# Reshaping a nanobody against a Pyrobaculum DUF2283 protein

Our target was a DUF2283 domain-containing protein from Pyrobaculum: MVRRVQYDPEADILYILLREGPVEDTIEAGEDVFIELDEKGEVIGIEIWRASNVLESITQTIAARIRQELAR

Our binder began as this nanobody: EVQLVESGGGVVQPGRSLRLSCAASGFTFSSYAMHWVRQAPGKGLEWIGNINKYGSTNYNPSLKSLVTISRDDSTNTLYLQMNSLRAEDTAIYYCAKSDSSSPYRALLDEGIYWGKGTLVTVSS

Here is the predicted structure of the unmutated complex.
Amino acid sequence: MVRRVQYDPEADILYILLREGPVEDTIEAGEDVFIELDEKGEVIGIEIWRASNVLESITQTIAARIRQELAR
Amino acid sequence: EVQLVESGGGVVQPGRSLRLSCAASGFTFSSYAMHWVRQAPGKGLEWIGNINKYGSTNYNPSLKSLVTISRDDSTNTLYLQMNSLRAEDTAIYYCAKSDSSSPYRALLDEGIYWGKGTLVTVSS
């Protein structure tokens, strides 16, 4: 279940939050992708760095919609 | 009380290498992820990388080939090795303590504890 999608234009990072909790470990799932895990190895979040190269317009649209839904 | 003191900064010629140190006290160093972050003149914070309590590292994809982070839990010291330094590497370099090994949260975490920084100037 996705709890939040956020694009940071200054850092050029797309962040996808799946659940709340402290990040115990982070692994690289590719050159620009980090997978964030809790202490049980369950996925907390996903970070896509340098996201604008592929997903800029789609990322901004999706992030705006999700922020609107989570604010409700 | 958490204390983080960076050292090793200074003026260095392009193409050279430099190792920065961060002396930590006031907490159980071996139990926390540690981060390096820098701020170039007139620019925002840029996350360099981190090392978790198990010694596993993650790096900013743009810097990965140029930097190495290590820790020595017996001396409570964090290190940043920088190679092939360039003028754009001129910045204030900070170490940081966090409960999280998240790369993104190091840029945004209001609970993160920062050192005072050490200036690195890359100049011929």

The site spanned strands and loops, with many acidic target residues, including E24, D25, E28, E36 and E47, alongside the more hydrophobic I13, Y15, V23, F34 and W49. The nanobody met it through CDR2, CDR3 and some framework residues.

Every structure and binding effect here was computed, not measured. Numbering is sequential along each chain rather than by an antibody scheme. Each variant mutated the current lead, initially the starting nanobody, and was compared with it.

## Variant 1

We begin in CDR3, with S100->K/R105->L. S100 had grazed target V23, and R105 had hydrogen-bonded to the backbone of target G21. The result was a large predicted loss, with no reliable pose. Leucine's side chain cannot make that bond, which may have contributed.

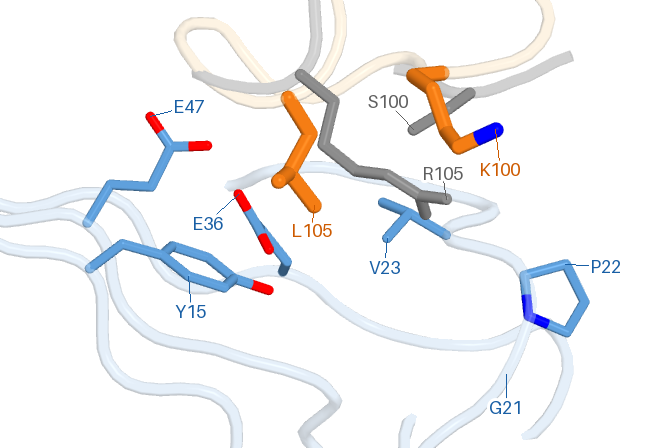
S100->K/R105->L near target G21 and V23, with old side chains gray, new ones orange and target residues blue. These views use one predicted model apiece and draw its polar contacts as dashes; the text goes by what most predictions agree on, which may be fewer bonds.

## Variant 2

In S101->Y/L107->Y, the serine had hydrogen-bonded to target E24, D25 and T26, while the leucine had brushed A11 and I13. A predicted loss followed. The binder could not be placed confidently; perhaps tyrosine was too bulky so near the target backbone.

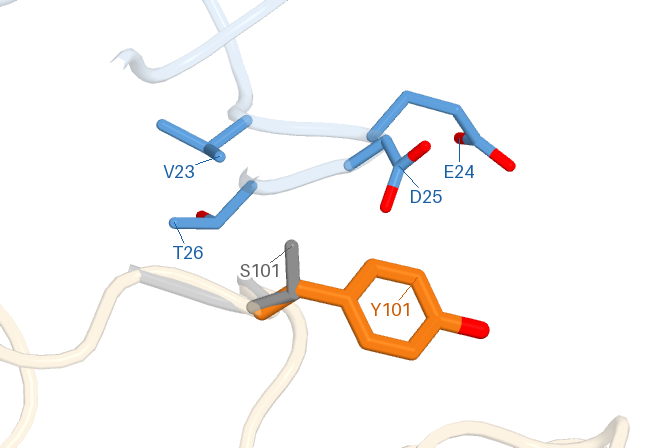
S101->Y beside target E24, D25 and T26.

## Variant 3

Y54->S/T57->R/N58->H altered CDR2. Y54 had skimmed target E24, T57 had no stable contact, and N58 had rested against target T26 and F34, hydrogen-bonding to the T26 backbone.

This brought a predicted gain, and all three mutations were carried forward. H58 kept the asparagine's contacts and added packing and a hydrogen bond with target E28, which R57 also grazed. Engaging that acid plausibly helped, though CDR3 contacts changed too and no mutation was tested alone.

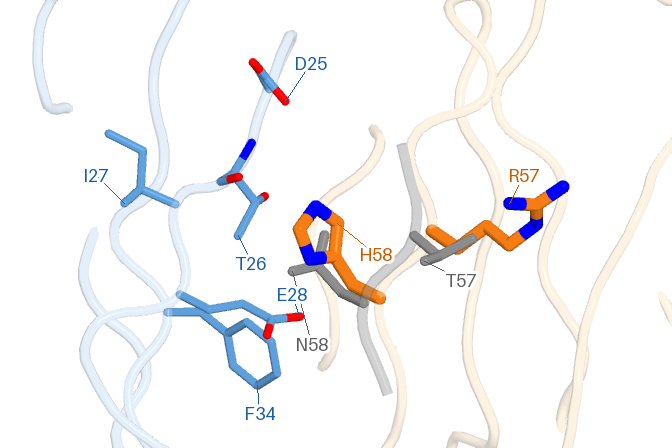
T57->R/N58->H with target T26, E28 and F34.

## Variant 4

Next came S102->A/Y104->V. S102 had leaned on target V23; Y104 had hydrogen-bonded to target D8 and packed against D8, I13, E47 and W49. The pair gave a predicted loss. A102 touched target V23 and E36, while V104 kept I13 and E47 but lost D8 and W49, suggesting it was too short.

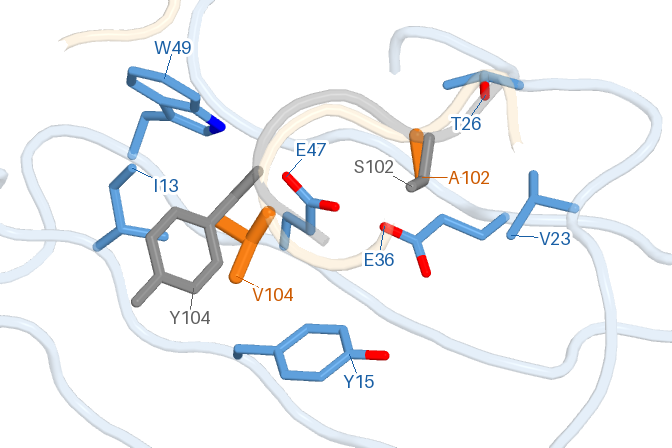
S102->A/Y104->V among target I13, V23, E36 and E47.

## Variant 5

S101->T/Y104->D replaced that tyrosine again, plus a serine now bonded to the backbone of target V23 and E24. The predicted loss was large, and no dependable pose emerged. Aspartate probably sacrificed ring packing while bringing negative charge near target D8 and E47.

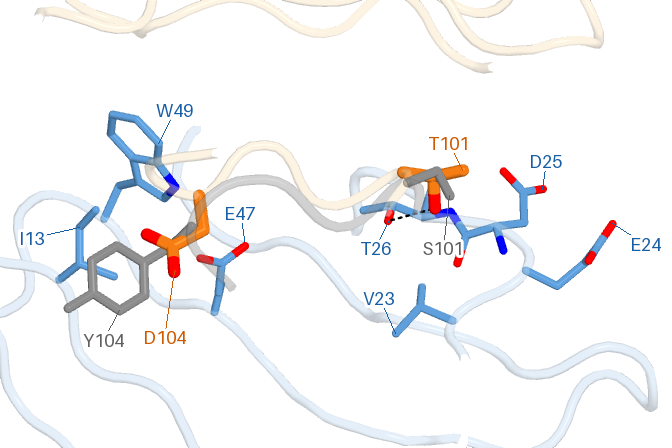
S101->T/Y104->D with target V23, E24 and E47.

## Variant 6

With K53->F/Y104->F, consider the lysine's salt bridge to target E24 and the tyrosine's hydrogen bond to target D8. This variant suffered a large predicted loss, leaving its placement uncertain. A phenylalanine side chain can supply neither interaction, so either mutation could have mattered.

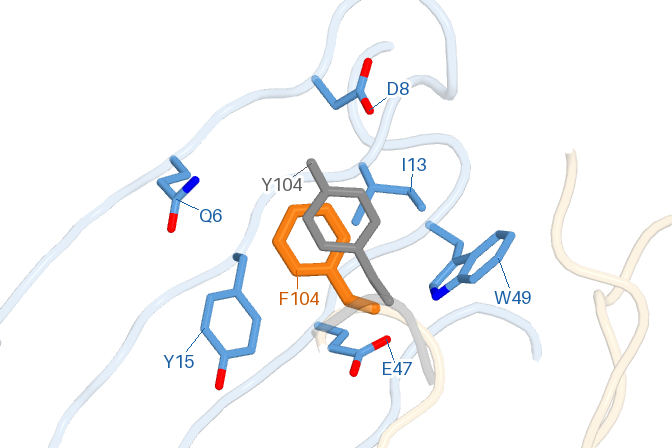
Y104->F near target D8, I13 and E47.

## Variant 7

Before S101->D/L108->Q/I112->A, S101 had bonded to the backbone of target V23 and E24, L108 had brushed target Q6, and I112 had no lasting contact. The outcome was a predicted loss. D101 bonded through its backbone to target T26 but sat near the like-charged D25; Q108 and A112 held no steady contacts. Repulsion was one possible cost, but the mutations' effects were not separated.

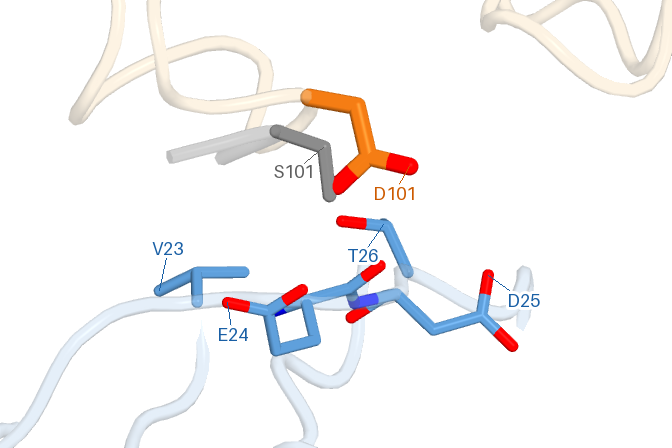
S101->D beside target D25 and T26.

## Variant 8

K53->G/S102->I changed the lysine paired with target E24 and the serine resting on target V23. A large predicted loss resulted, without a convincing pose. Glycine cannot form the salt bridge, and branched isoleucine may have crowded the interface.

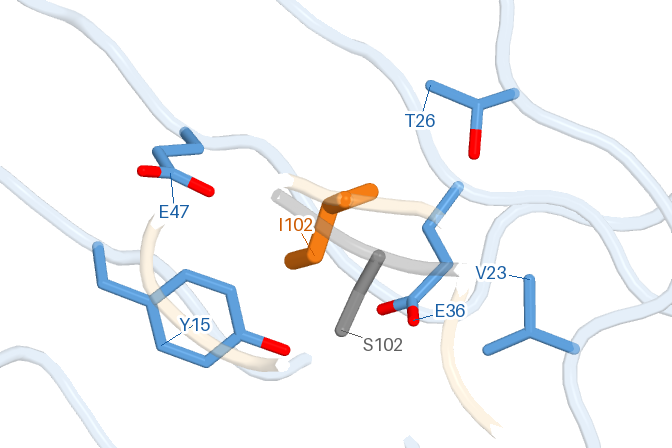
S102->I among target V23, E36 and E47.

## Variant 9

S101->F/R105->G replaced the backbone-binding serine and an arginine that now touched target Y15, formed a salt bridge with E20 and hydrogen-bonded to G21 and E47. It produced a large predicted loss and no trustworthy complex. Bulk at 101 and the missing arginine were both plausible causes.

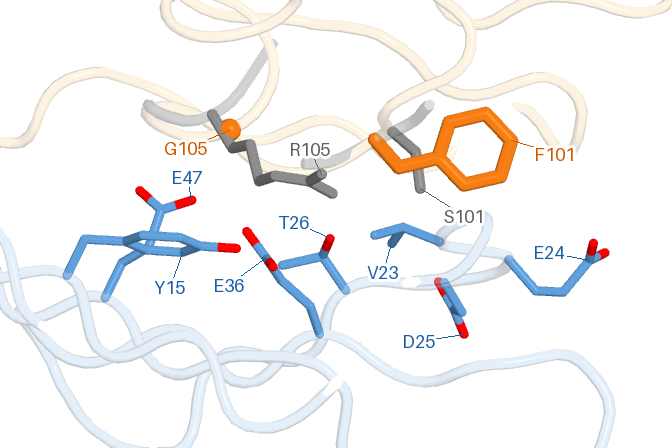
S101->F/R105->G with target Y15, V23, E24 and E47.

## Variant 10

Now take H58->K/S101->F/P103->I. Alongside the serine's backbone partners, H58 had engaged target T26, E28 and F34, and P103 had nestled against target F34, E47 and W49. Here the predicted loss was large, with the pose unresolved. The enlarged CDR3 residues may not have fitted, and lysine's own effect remained unknown.

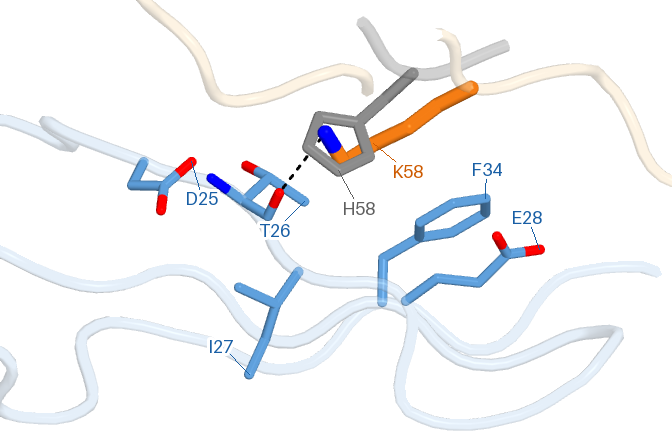
H58->K near target T26, E28 and F34.

## Variant 11

S102->I/Y104->F revisited the serine on target V23 and the tyrosine bonded to target D8. Together they gave a large predicted loss. No reliable pose was found even with binder K53 intact, so crowding at 102, the missing tyrosine hydroxyl, or both seemed responsible.

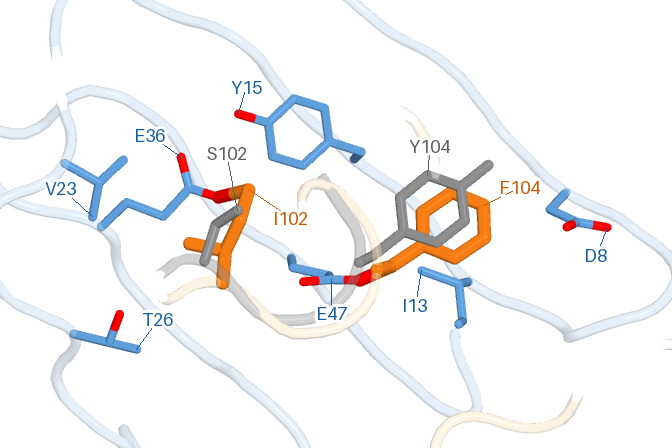
S102->I/Y104->F with target D8, V23 and E47.

## Variant 12

Y104->F/L108->Q altered the same partner of target D8 and the leucine grazing target Q6. This was a predicted loss. F104 packed against target Q6, I13, Y15 and E47 but lacked the D8 bond, a possible cause; Q108 only skimmed Q6. The milder setback suggested that binder F53 and I102 had added to the earlier losses.

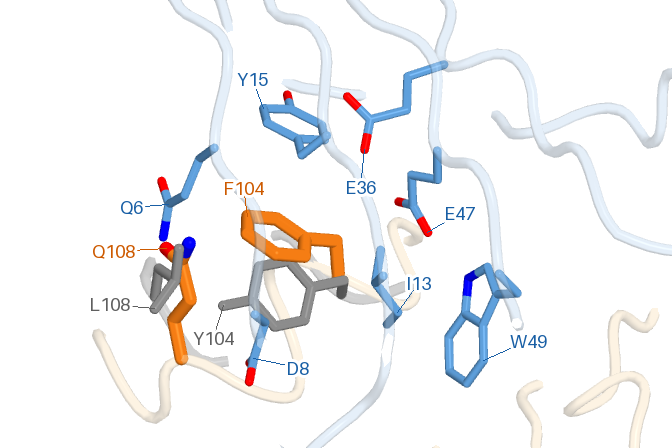
Y104->F/L108->Q around target Q6, D8 and Y15.

## Variant 13

H58->N/P103->Y restored asparagine where histidine had bonded to target E28, and replaced the proline against target F34, E47 and W49. The calculation returned a large predicted loss and no clear pose. Since N58 had supported a pose originally, tyrosine's bulk was the likelier problem.

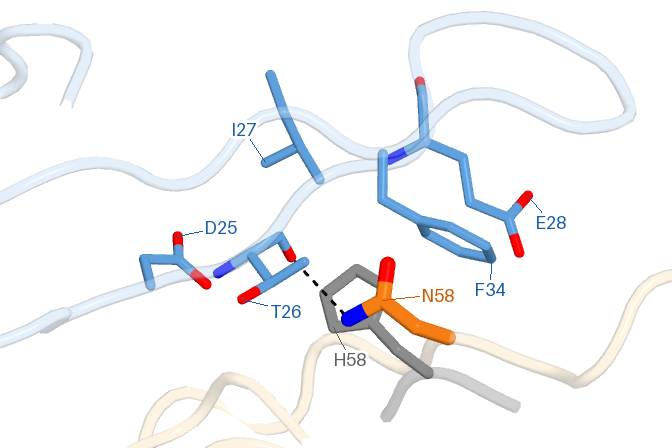
H58->N beside target T26, E28 and F34.

## Variant 14

In D99->G/R105->E, the aspartate had lightly touched target P22 and V23, and the arginine had paired with target E20. A predicted loss ensued. G99 kept those light contacts. E105 hydrogen-bonded to target Y15 but lost the salt bridge and approached E36, so the charge reversal probably hurt.

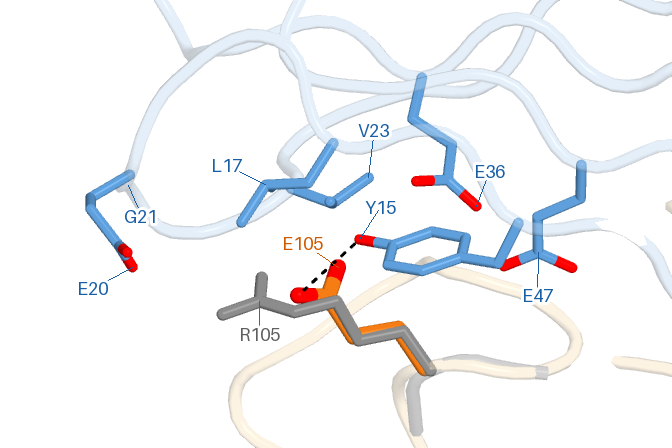
R105->E among target Y15, E20 and E36.

## Variant 15

S102->R/P103->W changed neighbors that had rested on target V23 and on F34, E47 and W49, respectively. They incurred a large predicted loss, with no confident placement. Although arginine could complement nearby acids, two big side chains probably exceeded the available room.

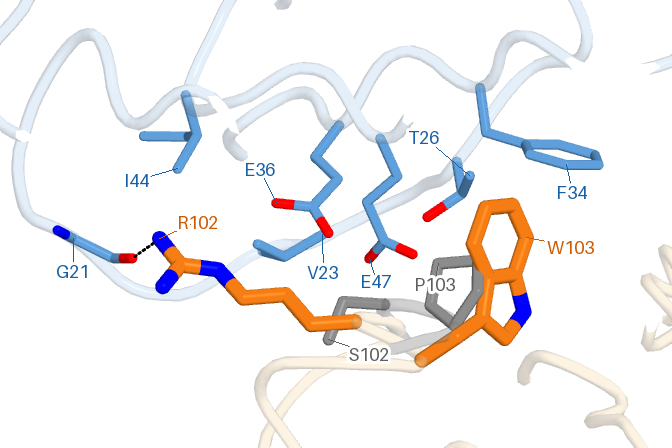
S102->R/P103->W with target V23, F34, E36 and E47.

## Variant 16

F29->I/P103->A combined a CDR1 position lacking stable target contact with the proline against target F34, E47 and W49. A predicted gain made this the current lead.

I29 still made no steady contact, and A103 touched only target F34. Elsewhere, binder W47 gained packing on target F34, and binder S101 on V23 and E24, while binder P61 and S102 lost some. Alanine may have let the loop settle differently, but the contacts did not clearly explain the gain.

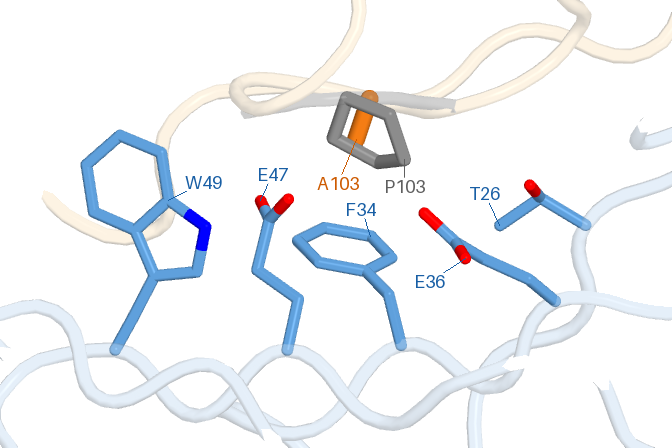
P103->A near target F34, E47 and W49.

## Variant 17

H58->Y/A103->I/Y104->F replaced residues that had bonded to target E28, touched F34 and bonded to D8, respectively. The predicted loss was large, and the pose was uncertain. Crowding at 103 again seemed plausible, perhaps compounded by lost hydrogen bonds.

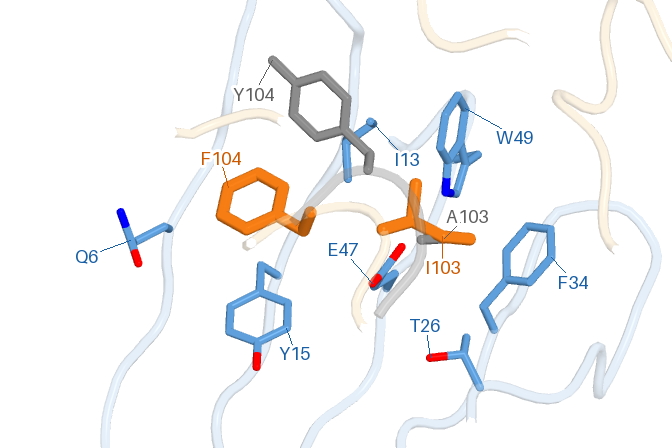
A103->I/Y104->F among target I13, F34 and W49.

## Variant 18

Before S101->D/L108->Q, the serine had lain along target V23 through T26, and the leucine had no stable contact. The pair delivered a predicted gain and was kept.

The pose shifted. D101 hydrogen-bonded to target T26 and, through its backbone, E36, despite lying near D25. Q108 bonded to target D8 as binder Y104 lost that bond, and CDR2 gained contacts with target E24 and D25. Both mutations had appeared in variant 7, so their value apparently depended on retaining I112, on F29->I/P103->A, or on both.

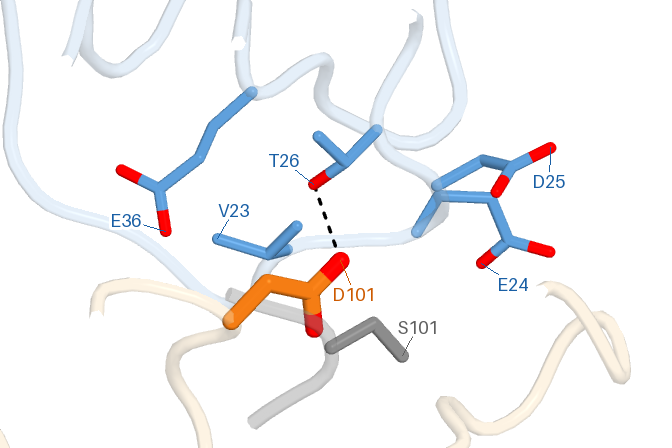
S101->D with target V23, D25, T26 and E36.

## What the predictions favored

The best design was variant 18, carrying F29->I/Y54->S/T57->R/N58->H/S101->D/P103->A/L108->Q. It showed a large predicted gain over the start, with a moderately confident interface.

Its sequence was: EVQLVESGGGVVQPGRSLRLSCAASGFTISSYAMHWVRQAPGKGLEWIGNINKSGSRHYNPSLKSLVTISRDDSTNTLYLQMNSLRAEDTAIYYCAKSDSDSAYRALQDEGIYWGKGTLVTVSS

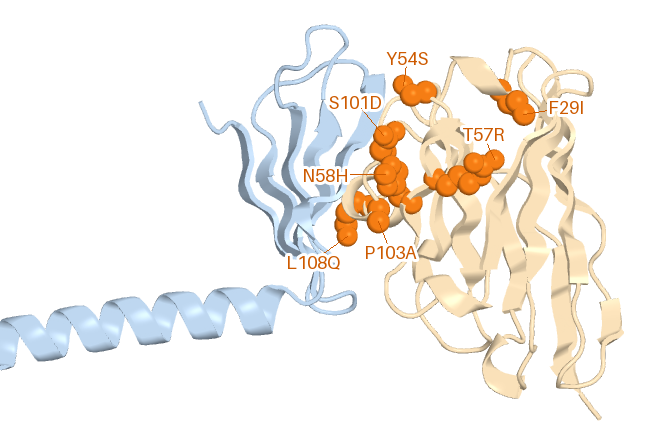
The final complex, with the target pale blue, the binder pale orange and side chains differing from the start as orange spheres.

In CDR2, the predictions favored polar or positive partners for the target's acids: K53 for E24, N52 and S56 for D25, and H58 for E28. Binder framework residues W47, N60 and P61, never varied, covered target W49.

In CDR3, they favored compact residues lying close to the target: serine or, in the final setting, aspartate at 101, serine at 102 and alanine at 103. Beyond these, they favored Y104 against target Q6, D8 and Y15, a positive R105 for target E20, and a polar Q108 where it could reach D8.

Because mutations always came in groups, these preferences remained inferences. The predictions consistently disfavored variants that put bulky side chains at 101 through 103, replaced Y104, or removed the positive charge at 53 or 105.